# Substitutions in a nanobody against a bacterial MerR family transcriptional regulator

Target, the MerR family regulator: MVQIPEDRKYFRIGEASRIVGVEPYVLRYWESEFSQIRPQRADSNQRTYQKQDLETLLEIKRLLYEEKMTIEGARLRFKGEKSEKPAFSEPILEEAKRELRHILEILG

Starting nanobody, numbered sequentially along its chain: QVQLVESGGGMVQPGGSLRLSCAASGFTFSKYSMSWVRRAPGKGPEWVSDISAYLGTTWYADSVKGRFTISRDNAKNTLYLQMNSLKPEDTALYYCARKLTVNSRRYDHWGQGTQVTVSS

Predicted starting complex, target first:
């Protein structure tokens, strides 16, 4: 688990680069390729990342570096999650299997 | 094969506590964000809580904030849900679920569930 201070909510690109373990230009590239990363601009017009942005960047790193996905493959992993079902979508087949097993136990 | 096995459910009076466990196997548990999802009688699934794989960040549904605590022990491949100050509306079948990504509440695997019943 990557360590960051518990009370930190905002991170500049240099801090984000150190936490994620990639160069800042890689972070900027991933921002252009993944719409899920939405860093804000502070009053000084500096790019700032929230903790959720770091979580997303770390997942992108795992998909690309550890699972060896292409950029397009990783984008589909995120996009497919949104295009198929809204939040709280569940594996309907697995739920049906559990419902059927429960019914069989009652009848048996 | 990915397996998730929930346990620790039971009957408890309002105001009581339970701790749910989810034993994970068949995958590198420490690399996946996890959720608790519940299904009350006659209702669809309701998201309860998330814990991230990377930073350990936790999130809670408004209905359980301050009463429930999600945690994980990566050395034991186990996810936990400590449930305090239980209410009758917490009665549900509770599922441990493996998240597809940290950003969504879509799941590629979930267990059989463990029943929690809160009644006086």
């Amino acid at each position: 688990m990557v360590q960051i201070p518990e009370d930190r909510k905002y991170f500049r690109i240099g801090e984000a680069s150190r936490i994620v373990g990639v160069e800042p230009y890689v972070l900027r590239y991933w921002e252009s390729e993944f719409s899920q990363i939405r860093p804000q601009r502070a009053d000084s017009n500096q790019r700032t990342y929230q903790k959720q942005d770091l979580e997303t960047l770390l997942e992108i790193k795992r998909l690309l570096y550890e699972e060896k996905m292409t950029i397009e493959g990783a984008r589909l992993r995120f996009k497919g999650e949104k295009s198929e079902k809204p939040a709280f979508s569940e594996p309907i087949l697995e739920e049906a299997k559990r419902e059927l097993r429960h019914i069989l136990e009652i009848l048996g | 094969q990915v397996q998730l096995v929930e346990s620790g459910g039971g009957m408890v009076q309002p105001g009581g506590s339970l701790r749910l466990s989810c034993a994970a196997s068949g995958f590198t548990f420490s690399k996946y964000s996890m959720s608790w999802v519940r299904r009350a009688p006659g209702k669809g699934p309701e998201w309860v809580s998330d814990i991230s794989a990377y930073l350990g960040t936790t999130w809670y549904a408004d209905s359980v904030k301050g009463r429930f605590t999600i945690s994980r022990d990566n050395a034991k491949n186990t996810l936990y849900l400590q449930m305090n100050s239980l209410k009758p509306e917490d009665t549900a079948l509770y599922y441990c679920a493996r998240k597809l990504t940290v950003n969504s509440r879509r799941y590629d695997h979930w267990g059989q569930g463990t029943q929690v019943t809160v009644s006086s």

All structures and binding effects described here are computed predictions, not measurements.

## Candidate 1: L100->V

Is this binder improved by L100->V?

Result: It appears not; predicted binding is about the same. In CDR3, the shorter valine rests against target R77 just as leucine does. Binder Y54 loses its backbone hydrogen bond to target V2, at no evident net cost. The starting design stays.

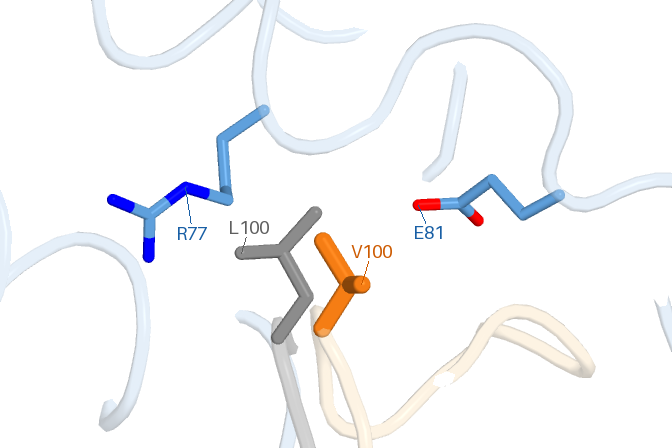
L100->V beside target R77 and E81, with the old side chain gray, the new one orange and target residues blue. In every panel, a dashed line is a polar contact in that particular model; only those that persist from model to model count as bonds in the text.

## Candidate 2: Y54->I/T101->G

Could you tell me whether Y54->I/T101->G loses or gains affinity relative to the best design so far?

Result: It loses predicted affinity. In CDR2, isoleucine touches target V2 and L58 but lacks tyrosine's hydrogen bonds to V2, E59 and R62. In CDR3, glycine gives up threonine's packing against target E59, R77 and F78 and its hydrogen bond to E81. Either loss could matter, and neither substitution is kept.

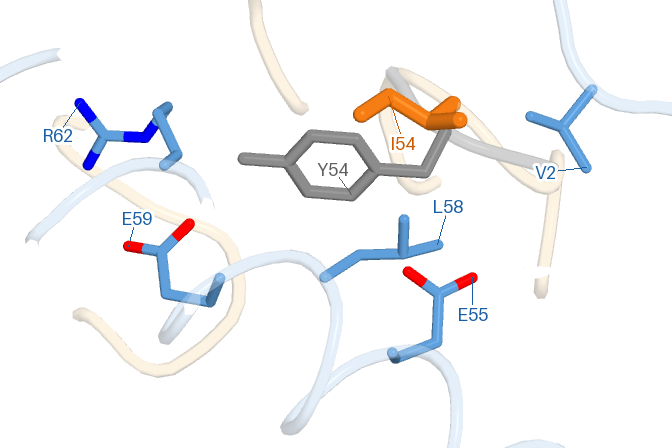
Y54->I with target V2, L58, E59 and R62.

## Candidate 3: Y32->R/Y54->F

Is binding lost or gained with Y32->R/Y54->F?

Result: It is gained, according to the prediction. Phenylalanine lacks tyrosine's hydroxyl and drops the hydrogen bonds to target E59 and R62, yet keeps the backbone bond to V2 and lies against V2, L58 and R62. In CDR1, Y32 only grazes the target, whereas arginine packs against target R62 despite their shared positive charge.

Closer packing may outweigh the polar costs, but neither substitution can be credited alone. Both are carried forward.

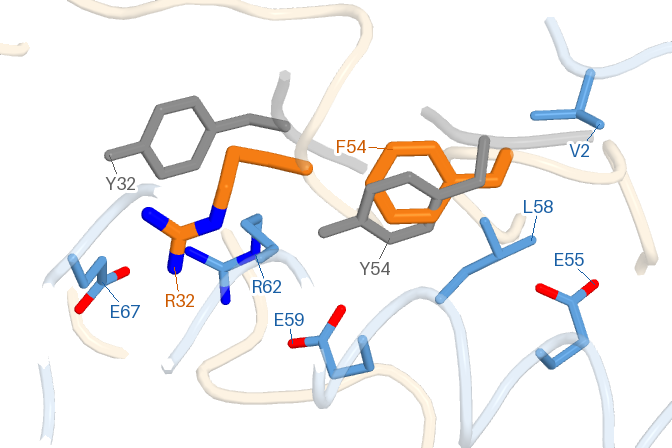
Y32->R/Y54->F with target V2, L58, E59, R62 and E67.

## Candidate 4: K31->N

Would you say that K31->N binds more tightly or more loosely than the best design so far?

Result: More tightly, as modelled. The CDR1 lysine forms a salt bridge with target E66. Asparagine hydrogen-bonds to E66 instead, and also engages target R62 through packing and a backbone hydrogen bond. A short, neutral amide plausibly suits a spot bordered by both charges. N31 is kept.

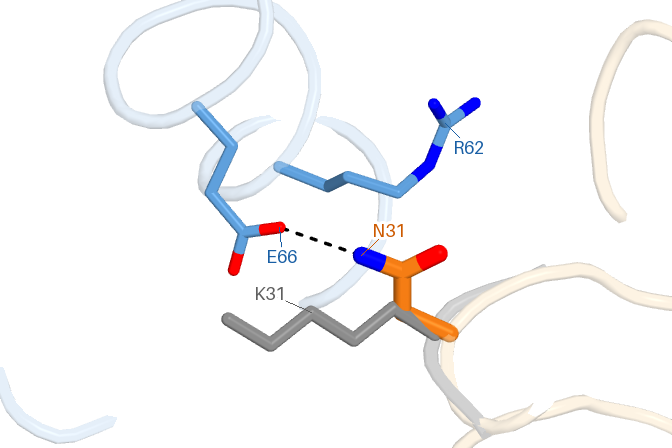
K31->N beside target R62 and E66.

## Candidate 5: F54->L/T57->D

Does F54->L/T57->D affect how the binder binds the target?

Result: It seems to: predicted binding weakens greatly. No reliable bound arrangement emerges, so only the old contacts offer clues. Leucine removes the ring lying against target L58 and R62, while aspartate puts a negative charge where CDR2's T57 hydrogen-bonds to target E55. Repulsion is a reasonable suspicion. The pair is discarded.

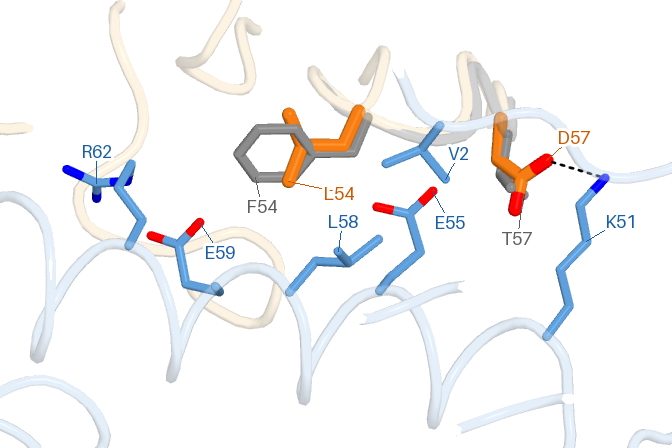
F54->L/T57->D with target V2, E55, L58 and R62.

## Candidate 6: S52->A/L100->V

What does S52->A/L100->V do to affinity for the target?

Result: It leaves predicted affinity about the same. In CDR2, alanine trades serine's hydrogen bond to target E55 for packing, and the backbones of binder F54 and L55 pick up bonds to E55, perhaps in compensation. Binder V100 still meets target R77. The best design so far is unchanged.

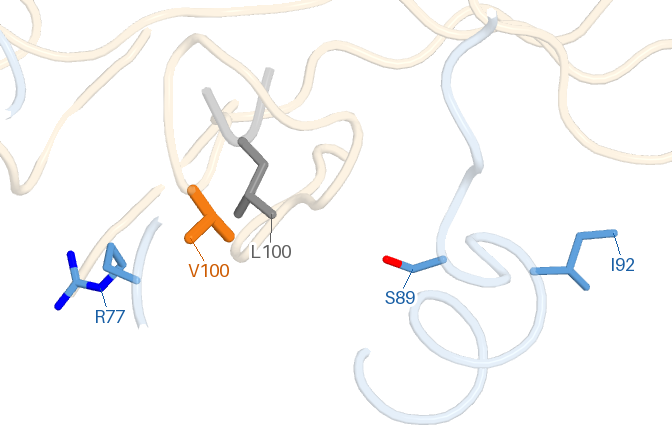
L100->V with target R77, S89 and I92.

## Candidate 7: N31->S/R106->K/Y107->L

Is this binder improved by N31->S/R106->K/Y107->L?

Result: Apparently not; computed binding stays level. Serine keeps the hydrogen bond to target E66 but lets go of R62. In CDR3, position 106 remains at the fringe of the interface, and leucine loses tyrosine's contact with target P86. The binder also shifts its pose. The contacts do not explain why these losses are tolerated, and nothing is carried forward.

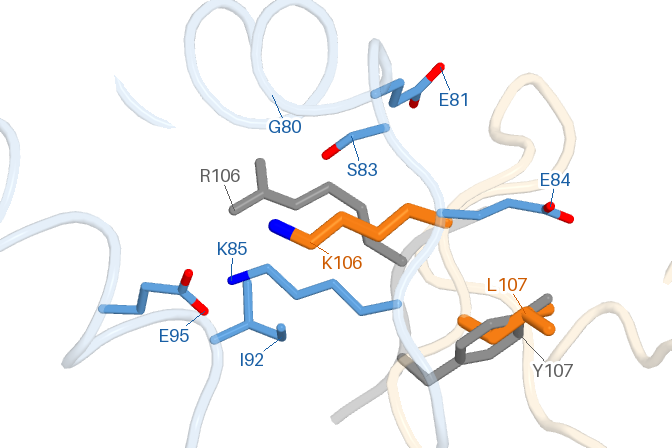
R106->K/Y107->L with target G80, E81, S83 and E84.

## Candidate 8: N31->Y/T57->K/Y107->V

Can you tell whether N31->Y/T57->K/Y107->V loses or gains affinity?

Result: It loses a great deal of predicted affinity. The binder cannot be placed with confidence. Tyrosine may be too bulky for N31's place by target R62 and E66, lysine may be too long to reproduce T57's bond to target E55, and valine removes the ring that meets target P86. All three are dropped.

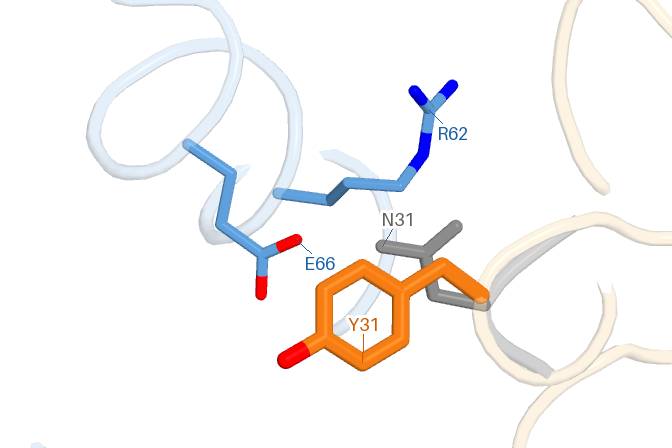
N31->Y laid onto the earlier design's pose, beside target R62 and E66.

## Candidate 9: F54->W/D108->Y

Is binding lost or gained with F54->W/D108->Y?

Result: It is lost, with a steep predicted decline. Tryptophan touches target V2, L58, E59 and R62 but lacks phenylalanine's backbone bond to V2. In CDR3, D108 has no stable partner, whereas tyrosine packs against target R77 and hydrogen-bonds to it. Added contact need not mean better fit: the larger ring at 54 may displace the CDR2 backbone, though either substitution could be responsible. Neither is kept.

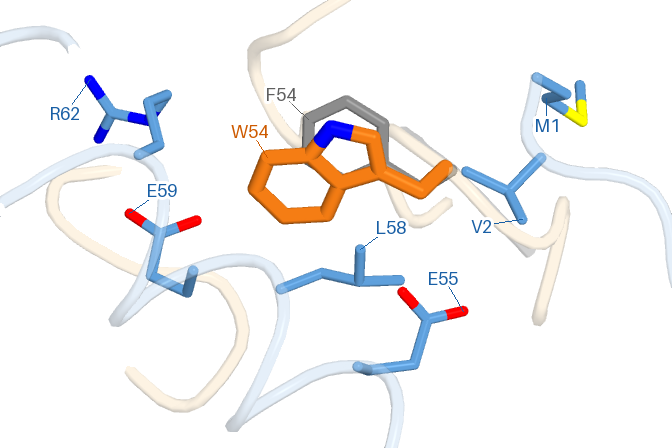
F54->W with target V2, L58, E59 and R62.

## Candidate 10: L55->V

Would you expect L55->V to bind more tightly or more loosely than the best design so far?

Result: Far more loosely, in the prediction. This CDR2 leucine nestles among target V2, I4, K51, L54, E55 and L58. Valine retains K51 and E55, adding a backbone bond to the latter, but misses the hydrophobic residues. Binder T57 also loses its bond to target E55, binder F54 its contact with target R62, and binder T101 its contact with target F78. In this sequence context, the shorter side chain seems to unsettle the wider interface. Leucine stays.

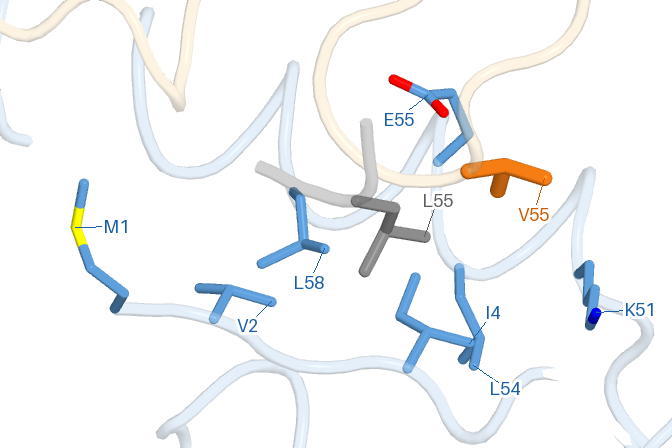
L55->V among target V2, I4, K51, L54, E55 and L58.

## Candidate 11: R32->W/S52->D

Does R32->W/S52->D affect binding?

Result: It seems to: modelled binding is much weaker. The complex is too uncertain to show new contacts. Tryptophan cannot form the salt bridge that binder R32 makes with target E67 in the best design so far, and aspartate replaces a hydrogen-bond partner of target E55 with a like charge. Either could hurt, and both are set aside.

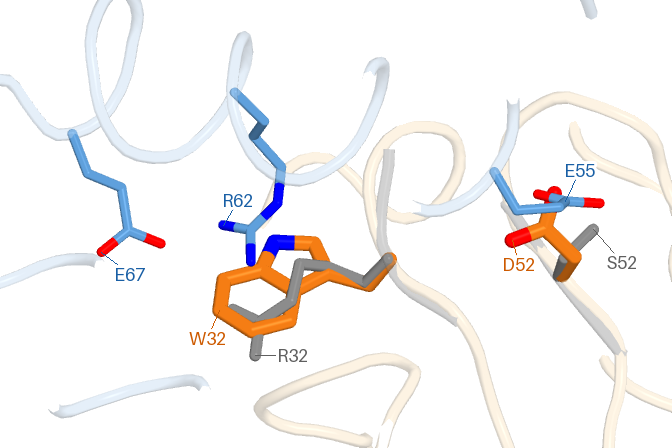
R32->W/S52->D laid onto the earlier design's pose, with target E55, R62 and E67.

## Candidate 12: L100->V

What does L100->V alone do to affinity, now that the binder carries N31, R32 and F54?

Result: It leaves predicted affinity essentially alone. Valine preserves the contact with target R77 and adds a backbone hydrogen bond to target R62, without clear benefit. Either aliphatic side chain seems adequate here. The best design so far keeps leucine.

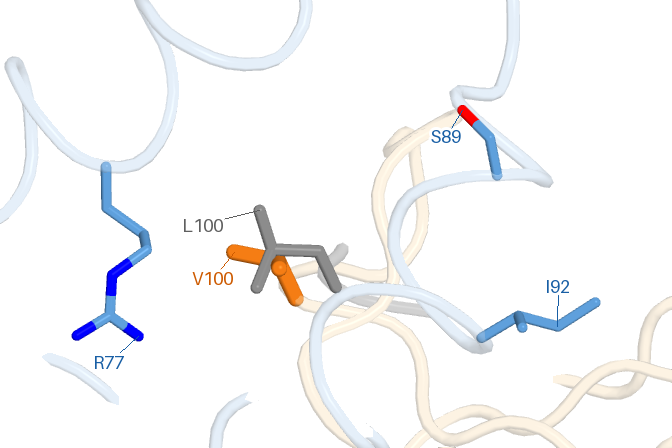
L100->V shown with target R77, S89 and I92.

## Candidate 13: N31->Q/T57->R/H109->V

Is this binder improved by N31->Q/T57->R/H109->V?

Result: It appears not; predicted binding worsens sharply. No dependable pose is found. Glutamine lengthens the amide side chain that fits by target R62 and E66, while CDR3's H109 has no lasting target contact to lose. Arginine might look like a natural partner for target E55, but may not fit in threonine's place. The causes cannot be separated, and the candidate is dropped.

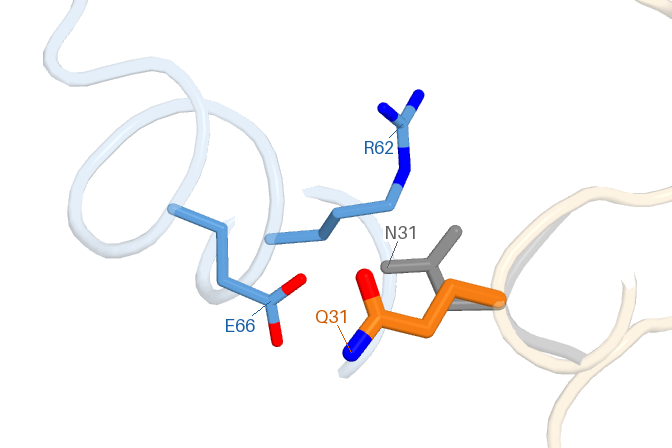
N31->Q laid onto the earlier design's pose, beside target R62 and E66.

## Candidate 14: L55->Q/G56->F/Y107->H

Could you say whether L55->Q/G56->F/Y107->H loses or gains affinity?

Result: It loses computed affinity by a wide margin. Glutamine hydrogen-bonds to target K51 and E55 but gives up V2, L54 and L58, and binder T57 loses its own bond to E55. Phenylalanine at CDR2 position 56 finds no steady partner, and histidine loses Y107's contact with target P86. A polar group may suit the greasy patch around binder position 55 poorly, though that effect is not isolated. None is kept.

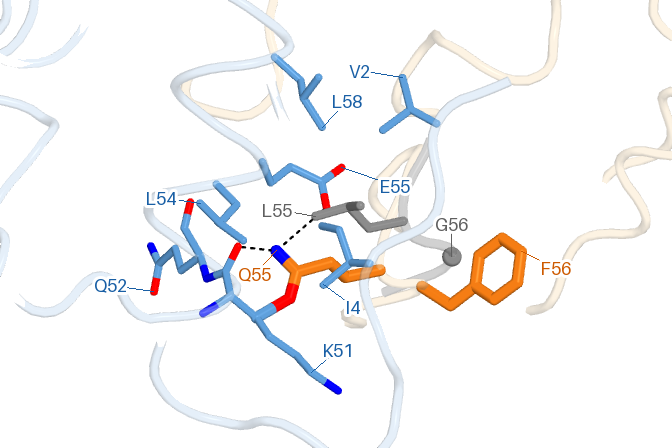
L55->Q/G56->F with target V2, I4, K51, L54, E55 and L58.

## Candidate 15: T57->H

Is binding lost or gained with T57->H?

Result: It is lost, and the predicted drop is large. Histidine leans on target K51 and forfeits threonine's hydrogen bond to target E55. New contacts from binder S52 and L55 to E55 do not make up for it. This single substitution suggests that position 57 needs a small hydroxyl-bearing side chain, which also fits the aspartate, lysine and arginine candidates. Threonine stays.

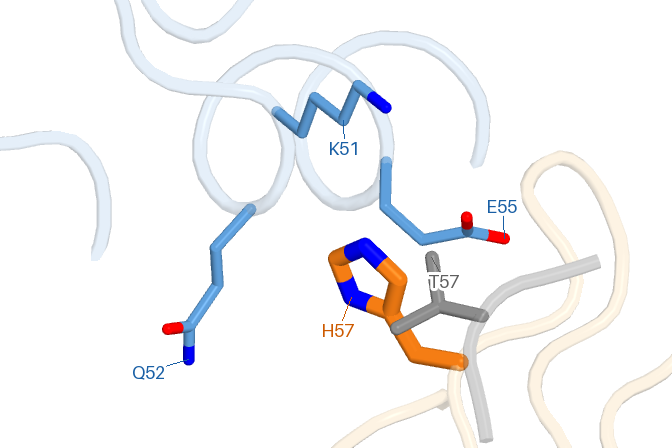
T57->H beside target K51, Q52 and E55.

## Candidate 16: S52->A/L55->V/L100->V

Would you say that S52->A/L55->V/L100->V binds more tightly or more loosely than the best design so far?

Result: More tightly, by prediction. Alanine again exchanges serine's bond to target E55 for packing. Binder V55 touches target I4, K51 and E55, giving up leucine's reach to V2, L54 and L58, and binder V100 stays against target R77. The backbones of binder F54, V55 and G56 now hydrogen-bond to E55, while binder T57 keeps its bond.

In the predictions, L55->V alone is very harmful and S52->A/L100->V is neutral, so the gain belongs to the combination. Smaller side chains at both 52 and 55 may let CDR2 close around the glutamate. All three are kept.

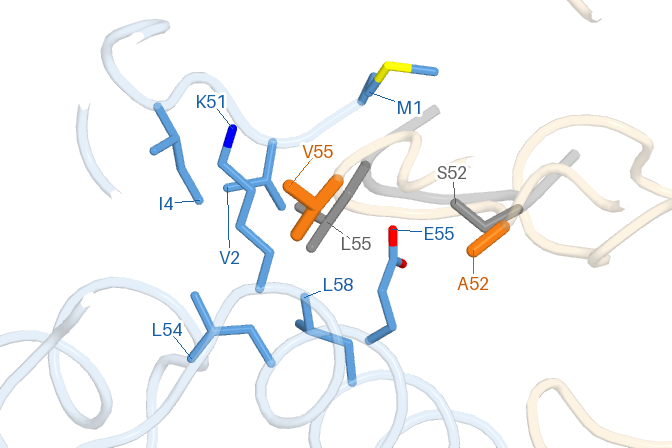
S52->A/L55->V with target V2, I4, K51, E55 and L58.

## The final design

Candidate 16 is the best overall. It carries K31->N/Y32->R/S52->A/Y54->F/L55->V/L100->V, has a confidently modelled interface, and is predicted to bind far better than the starting design.

Final sequence: QVQLVESGGGMVQPGGSLRLSCAASGFTFSNRSMSWVRRAPGKGPEWVSDIAAFVGTTWYADSVKGRFTISRDNAKNTLYLQMNSLKPEDTALYYCARKVTVNSRRYDHWGQGTQVTVSS

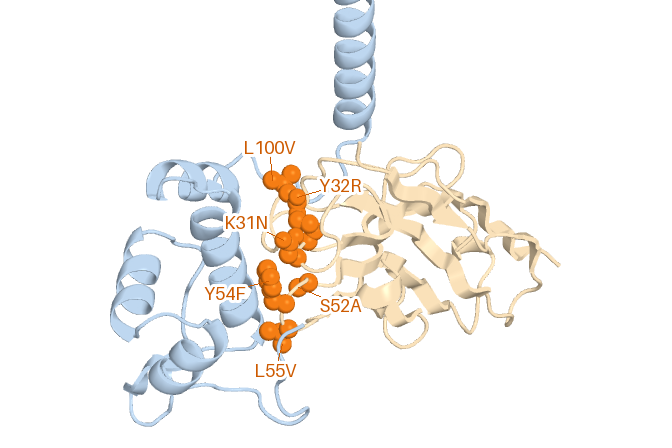
The whole final complex, with the target pale blue, the binder pale orange and side chains that differ from the start as orange spheres.

## What this target wants from a binder

The predictions favor a CDR2 that surrounds target E55 with backbone hydrogen bonds and the hydroxyl of binder T57. They favor phenylalanine at binder position 54, lying against target L58, E59 and R62 with its backbone bonded to V2. Position 55 suits a hydrophobic side chain: leucine, or valine when A52 and V100 accompany it.

In CDR1, they favor a short, neutral, polar residue at 31, facing target R62 and E66. Binder R32 is accepted, though its own contribution is unresolved. In CDR3, leucine or valine serves at 100 against target R77, while T101, V102 and N103 cover target E55, T56, E59 and F78. Binder Y107 and framework residues such as V37 and W110 add nonpolar contact around target P86, F88 and P91.

The predictions disfavor bulky or charged replacements for binder T57, and shortening L55 on its own. Candidates with an acid at 52, glutamine at 55, or an aliphatic residue or tryptophan at 54 also fare poorly, though always alongside other substitutions. Above all, the predictions favor judging substitutions together, since one that is harmful alone can be part of a better-fitting loop.